# Designing a minibinder for a NIPSNAP family protein

The target is a NIPSNAP family protein from Hyphomicrobiales.

Target sequence: MFVEQRTYTFRPGTMARWLKKYEADGLDLQKKHLGRPLGFFTTEFGNLHQVILMWGFDSLDDRDRRRAAMNADPAWQKYMSEIWEMGAIETQENRILKPTAFSPPLP

Starting binder sequence: LYYERNRPEIERAAREAAAEVEEQGYPGDAVVALANRLVREFPGLDWEDAWWVVVQAVRARQR

Predicted complex (target, then binder):
């Protein structure tokens, strides 16, 4: 089991618009292809203007297959073109995590 | 790991591709096309990583 944590940092004043767009047009596409959402968060304190998305995969091969299918979906590519036009994302970071033996079971 | 191991080559290719099409501009479908081009050139590269590196290359030319 691996967890992919993707963190977006947004330009000031843009995060709410991105969240609305994601919920309306991106979220169901990602759920369709990636299948296992673990959580979607904003930062409350610390580094503000961040959204954190967490997805579970059975293996790194499972991740690669699922992301390849999503990226071949024309609807996902159209969504990403619209995200470019919005211009909201300042930076992004990606981490692949492995649960410790004492982690609670993941769904 | 593929992007990190091949970062200089991938970033150079993104800069060159962005430069080649600059007169046409960078609407969203052009940025997607550049990302698609990059994954064809680098088959081990995740498409979302390609998209992000293209975004960075395009931003560098717009400034």
């Amino acid at each position: 089991m691996f967890v992919e944590q993707r963190t977006y940092t947004f330009r000031p004043g843009t995060m709410a618009r991105w969240l609305k767009k994601y919920e309306a047009d991106g979220l169901d596409l990602q759920k369709k292809h990636l299948g296992r959402p673990l959580g979607f968060f904003t930062t409350e304190f610390g580094n503000l203007h961040q959204v954190i998305l967490m997805w579970g995969f059975d293996s790194l091969d499972d991740r690669d297959r699922r992301r390849a299918a999503m990226n071949a979906d024309p609807a996902w590519q159209k969504y990403m073109s619209e995200i470019w036009e919005m211009g909201a994302i300042e930076t992004q970071e990606n981490r692949i995590l492995k649960p410790t033996a004492f982690s609670p079971p993941l769904p | 790991l593929y992007y990190e191991r091949n970062r200089p080559e991938i970033e150079r290719a993104a800069r060159e591709a962005a430069a080649e099409v600059e007169e046409q501009g960078y609407p969203g479908d052009a940025v997607v096309a550049l990302a698609n081009r990059l994954v064809r050139e680098f088959p081990g590269l995740d498409w979302e990583d390609a998209w992000w590196v293209v975004v960075q290359a395009v931003r560098a030319r717009q400034r």

Every structure and effect on binding described here comes from a computer model, with nothing measured.

## Binder helices 2 and 3

Binder V31, in helix 2, rests against target W84. What does V31I do?

Prediction: The variant ranks level with the starting design, which remains the running best. Isoleucine meets the same ring, and its extra carbon seems to add little.

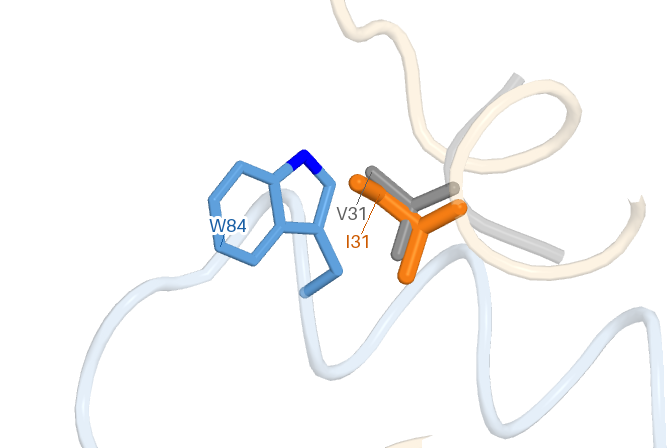
V31I beside target W84, with the old side chain gray, the new one orange and target residues blue. Each close-up shows one of several predicted models, with close polar atoms joined by dashes; the text goes by what most predictions agree on, which may be fewer bonds.

Neighbouring V32 lies against target Q77 and S81. How does V32L fare?

Prediction: It scores below the running best. Leucine keeps both partners, but binder N36 loses its hydrogen bond to Q77, perhaps because the longer side chain crowds that spot.

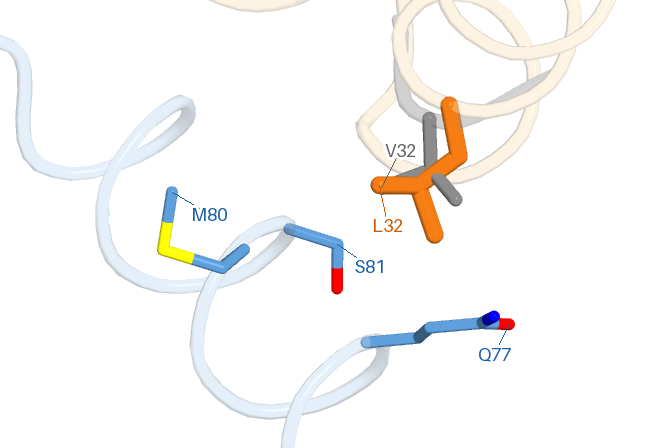
V32L with target Q77, M80 and S81.

In helix 3, binder W47 contacts target N71, Q77 and M80. What follows from W47F?

Prediction: The mutation is predicted to improve binding and is carried forward. Phenylalanine keeps these partners, and binder V32 now reaches M80. Binder D49 gains a salt bridge to target R6, while binder D46 loses one to target R63. The smaller ring may let the helices settle closer.

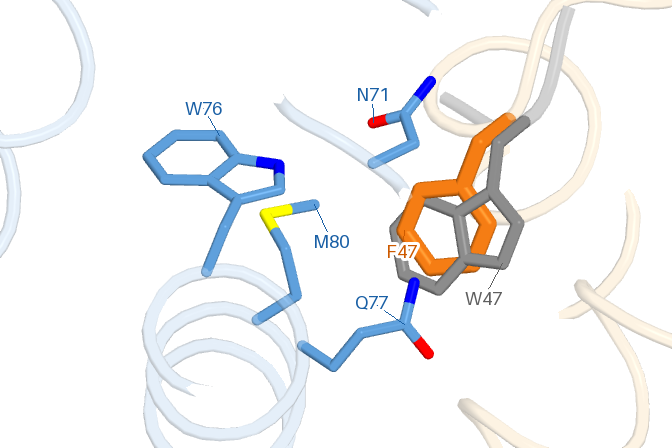
W47F with target N71, W76, Q77 and M80.

## The N-terminus and the loop before helix 2

Binder L1 touches target I96. Does L1M matter?

Prediction: The rank is essentially unchanged, so leucine stays. Methionine finds no lasting partner, suggesting that this terminal contact contributes little.

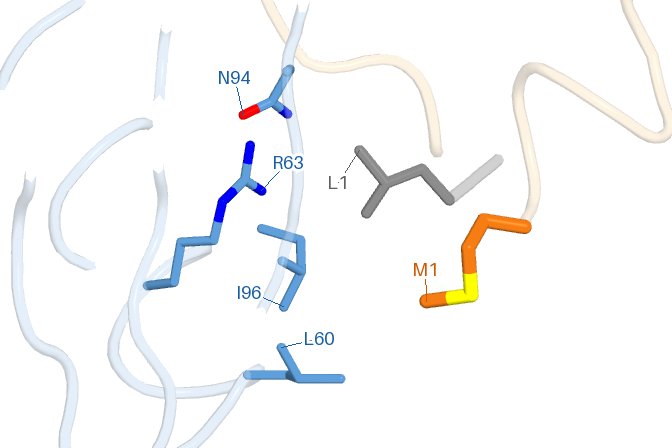
L1M near target L60, R63 and I96.

Binder Y26 makes a backbone hydrogen bond to target W84, P27 grazes target W84 and E85, and V32 contacts target Q77, M80 and S81. What about Y26H/P27A/V32A?

Prediction: This variant ranks far lower, and the model cannot place it reliably. Reduced packing or an altered loop could be responsible, but the mutations cannot be judged separately.

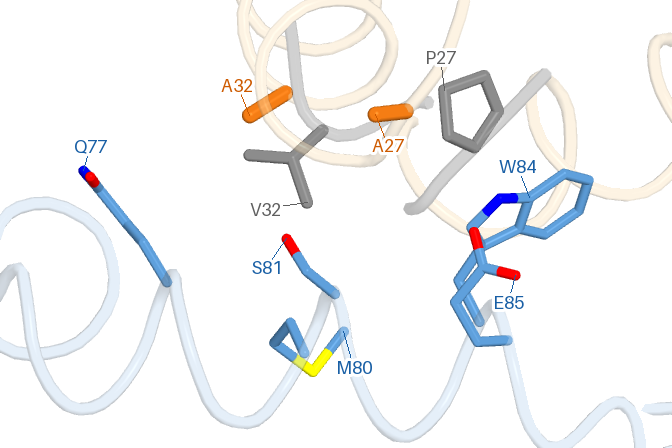
V32A and P27A with target Q77, M80, S81, W84 and E85.

## Around target R6, Q77 and M80

Binder E48, in helix 3, lies against target R6 and forms salt bridges with it and target R67. What happens with E48M?

Prediction: It scores above the running best and takes its place. Methionine contacts target W76 and M80 instead, and binder D46 and D49 lose salt bridges to R6. Flexible, nonpolar packing seems worth more here than charge pairing.

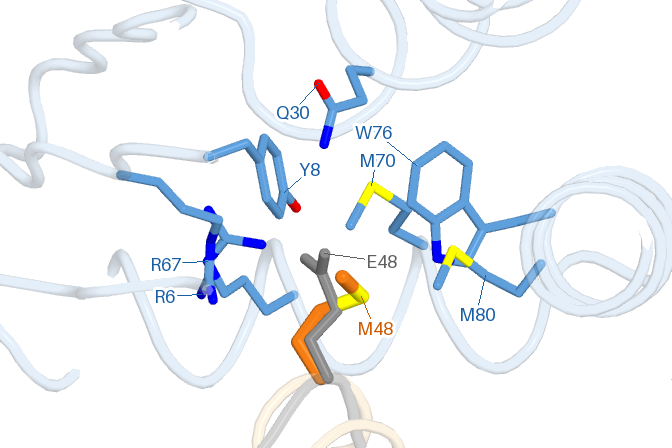
E48M among target R6, R67, W76 and M80.

Binder P27 skims target W84 and E85, loop residue D46 skims target R63, R67 and N71, and W52 in helix 3 covers target I89, T91 and Q92. How does P27L/D46E/W52L compare?

Prediction: It is predicted to bind far worse, with no dependable binding arrangement. Losing the broad tryptophan ring is a plausible cause, though this variant does not isolate it.

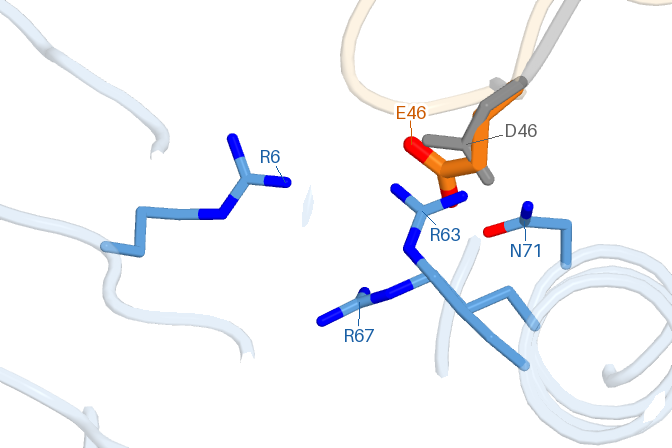
D46E, laid onto the earlier design's pose, near target R6, R63, R67 and N71.

From helix 2, binder N36 hydrogen-bonds to target Q77. What is the effect of N36L?

Prediction: The mutation is predicted to impair binding greatly. Leucine touches Q77 but its side chain cannot hydrogen-bond. Binder F47 also loses Q77 and binder M48 loses target W76, so the bond may help position nearby packing.

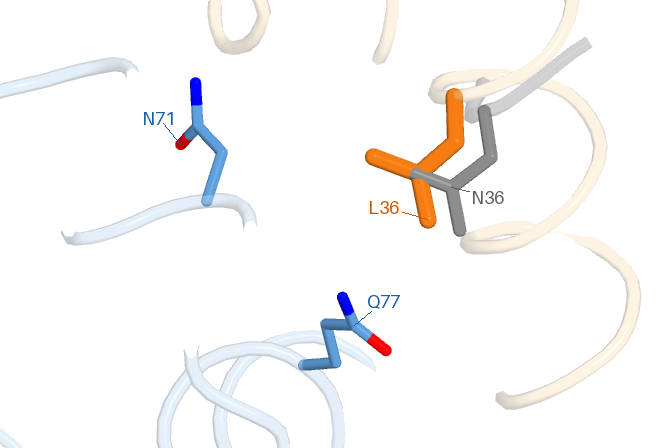
N36L with target N71 and Q77.

Binder F47 sits against target N71, Q77 and M80. What does adding a hydroxyl with F47Y do?

Prediction: The variant ranks lower. Tyrosine keeps only N71, and binder M48 slips off target W76. Since tryptophan also trails phenylalanine, the site seems to prefer a compact ring without polar groups.

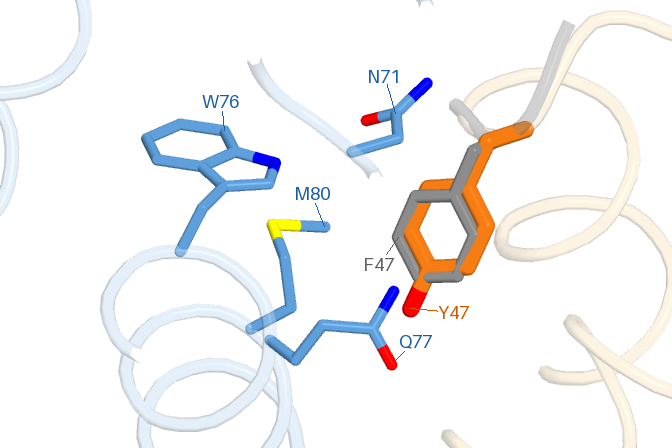
F47Y with target N71, W76, Q77 and M80.

Binder M48 nestles against target W76 and M80. Where does M48Y land?

Prediction: It scores far below the running best. Tyrosine contacts target R6, Y8 and M80 and hydrogen-bonds to Y8, but loses W76. Glutamate also lacks that contact, so reaching W76 may matter more than adding polar bonds.

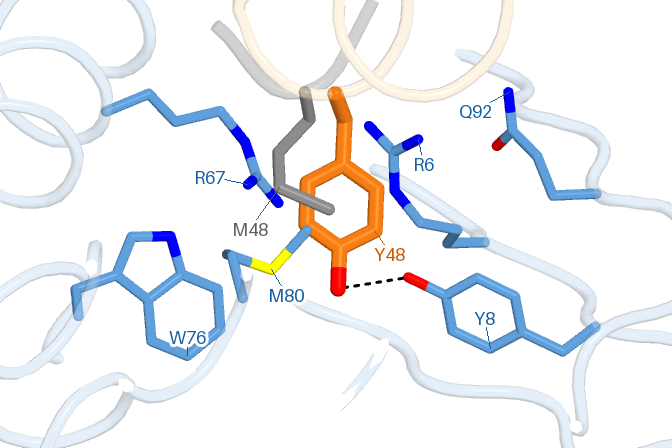
M48Y among target R6, Y8, W76 and M80.

## Along the target helix from Q77 to E85

At the start of helix 2, binder G28 makes a backbone hydrogen bond to target E85. What comes of G28N?

Prediction: This variant is predicted to bind much worse, and its position on the target is uncertain. Such a close backbone approach may leave no room for a side chain.

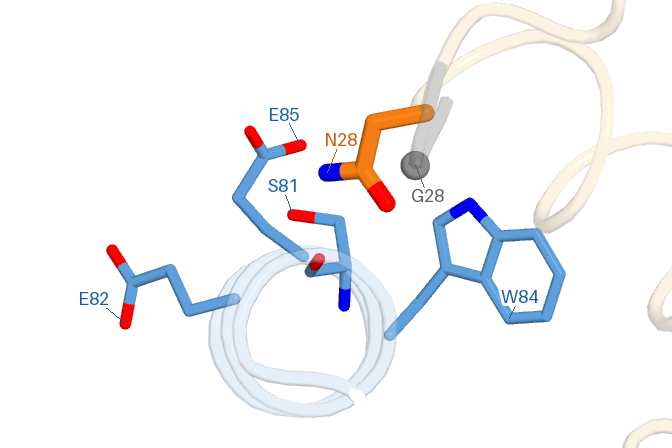
G28N near target S81, W84 and E85.

Binder N36 offers its amide to target Q77. What if N36Q lengthens the side chain?

Prediction: It ranks lower. Glutamine only brushes target N71 and Q77. Binder D46 regains its salt bridge to target R63, but binder F47 loses Q77 and binder M48 loses target W76, as with N36L. The hydrogen bond apparently needs the right reach as well as polarity.

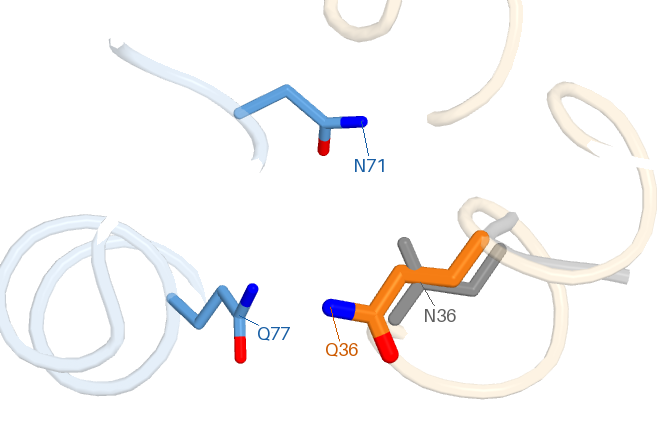
N36Q with target N71 and Q77.

Binder F47 contacts target N71, Q77 and M80, while V55 and V58, further along helix 3, lean on target W84. How does F47L/V55L/V58I do?

Prediction: The combination scores far below the running best. L55 and I58 still meet W84, and L47 keeps N71 and M80, adding a backbone hydrogen bond to N71. Binder D46 and D49 pair with target R6, and binder M48 trades target W76 for Y8. Contact with Q77 is lost from both binder 36 and 47, and binder W51 leaves target I83. The interface seems to shift, with no single mutation identifiable as the cause.

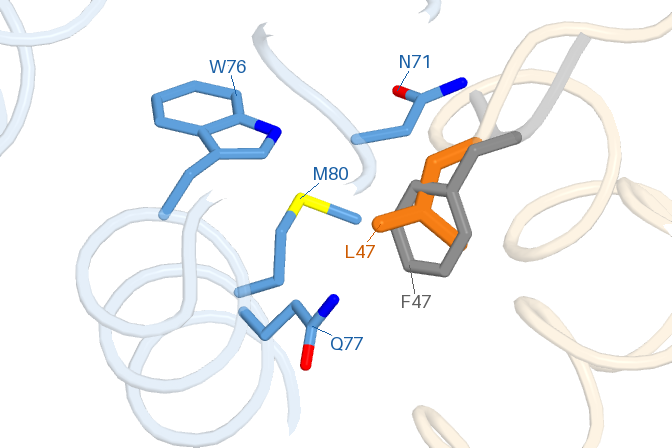
F47L with target N71, W76, Q77 and M80.

## Target I89 to Q92, and W84

Binder R59, late in helix 3, hydrogen-bonds to the backbone of target I89 and E90 while sitting near the like charge of target R11. What does R59F bring?

Prediction: It is predicted to impair binding severely. Phenylalanine rests on target W84 and cannot make those bonds. Binder D29 gains a hydrogen bond to target S81, while binder M48 loses target W76. Arginine's bonds probably outweigh any repulsion.

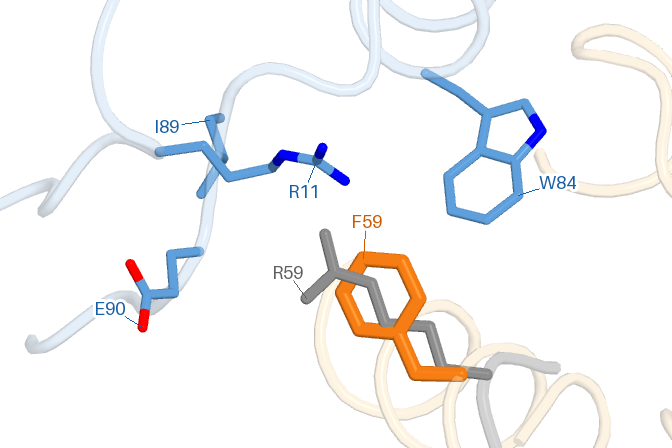
R59F with target R11, W84, I89 and E90.

Binder W52 spreads over target I89, T91 and Q92. How does W52R rank?

Prediction: It ranks far lower, and the model finds no convincing placement. A flexible, charged side chain probably cannot replace the broad ring here, which also fits the variant containing W52L.

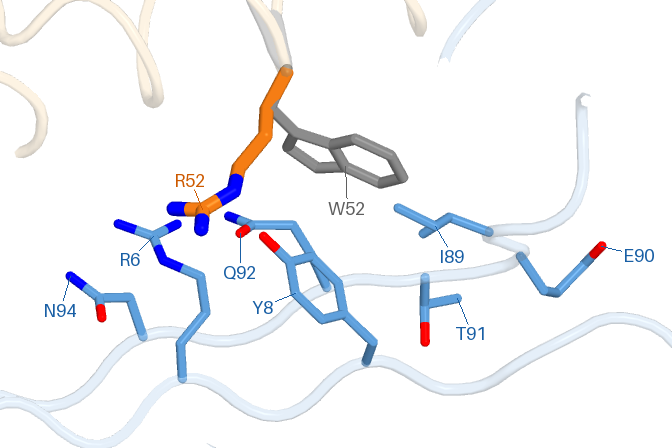
W52R, laid onto the earlier design's pose, near target I89, E90, T91 and Q92.

Binder V31 presses on target W84. What happens with V31S?

Prediction: The variant is predicted to bind far worse, with no reliable pose. Valine and isoleucine both suit this position, so serine is likely too small and polar to cover the ring.

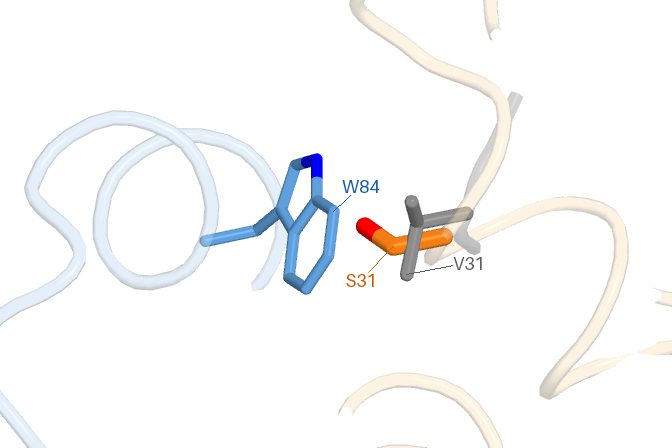
V31S beside target W84.

Binder I10, in helix 1, has no stable target contact, P27 grazes target W84 and E85, and V31 contacts W84. What does I10V/P27S/V31I give?

Prediction: It scores above the running best, and all three mutations are carried forward. Each position keeps much the same contacts, while binder D29 gains a hydrogen bond to target S81. That bond also appears with R59F, so the contacts do not clearly explain the gain.

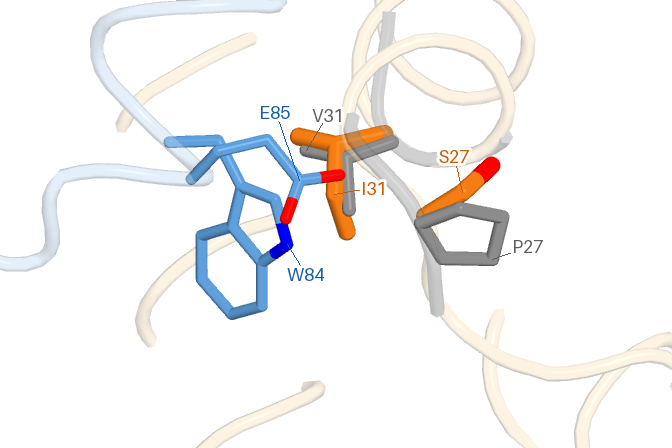
P27S and V31I with target W84 and E85.

Binder I31 now lies on target W84. What does the reversal I31V show?

Prediction: The rank barely moves, and isoleucine is kept. Valine makes the same contact, so the preceding gain probably comes from I10V, P27S or both.

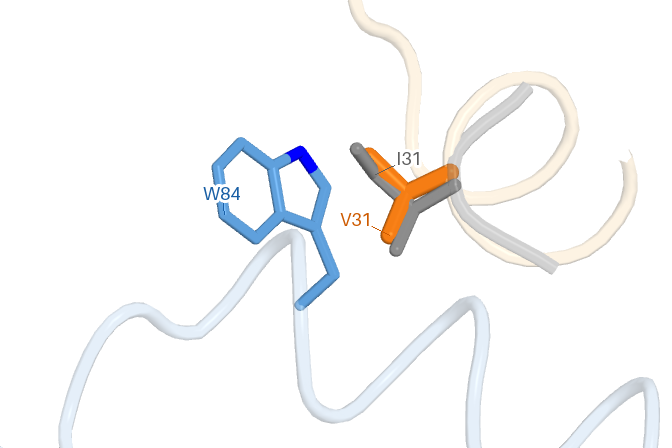
I31V beside target W84.

Binder S27 skims target W84 and E85, D46 skims target R63, R67 and N71, and W51 in helix 3 contacts target M80, I83 and W84. What about S27I/D46W/W51K?

Prediction: The variant ranks far lower and cannot be docked with confidence. Putting a charge against that nonpolar patch is a likely cause, though the other mutations may contribute.

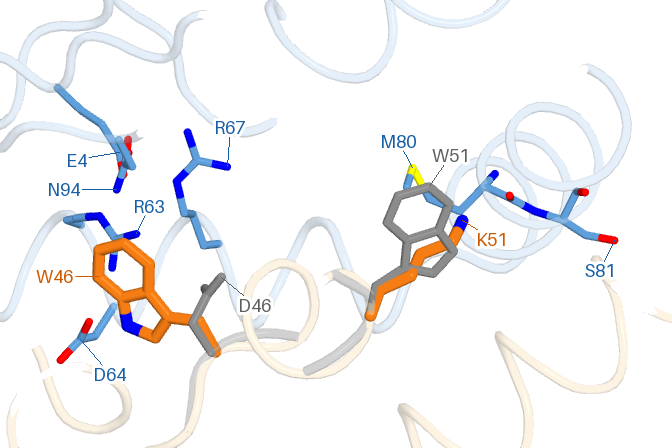
W51K and D46W, laid onto the earlier design's pose, near target R63, R67, M80 and S81.

## What this target wants

The best design overall carries I10V/P27S/V31I/W47F/E48M. It ranks far above the start, and its predicted interface is confident.

Final binder sequence: LYYERNRPEVERAAREAAAEVEEQGYSGDAIVALANRLVREFPGLDFMDAWWVVVQAVRARQR

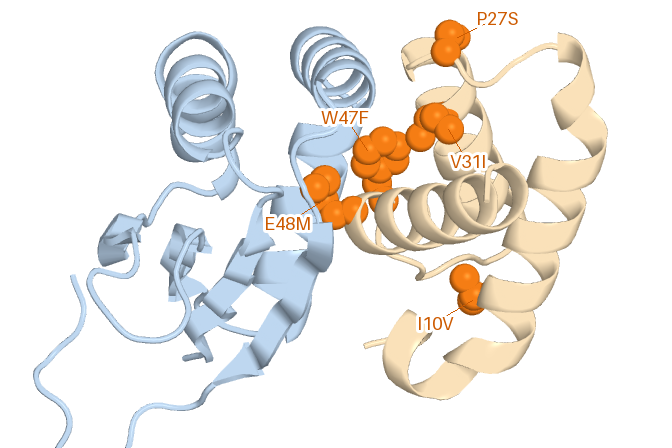
The final complex, with the target pale blue, the binder pale orange and side chains that differ from the start as orange spheres.

The predictions favor nonpolar cover for the target helix spanning W76 to W84: phenylalanine at binder 47, methionine at 48, valine at 32, and valine or isoleucine at 31. Binder W51, V55 and V58 complete that surface, though they are changed only in combinations. Binder W52 covers target I89, T91 and Q92.

They also favor precisely placed polar contacts: asparagine at binder 36 for target Q77, glycine at 28 for target E85, and arginine at 59 for the backbone of target I89 and E90.

The changes they disfavor are extra bulk at binder 28 or 32, serine at 31, leucine or glutamine at 36, tyrosine at 47 or 48, arginine at 52 and phenylalanine at 59. Salt bridges to target R6 and R67 appear worth giving up for packing against W76 and M80.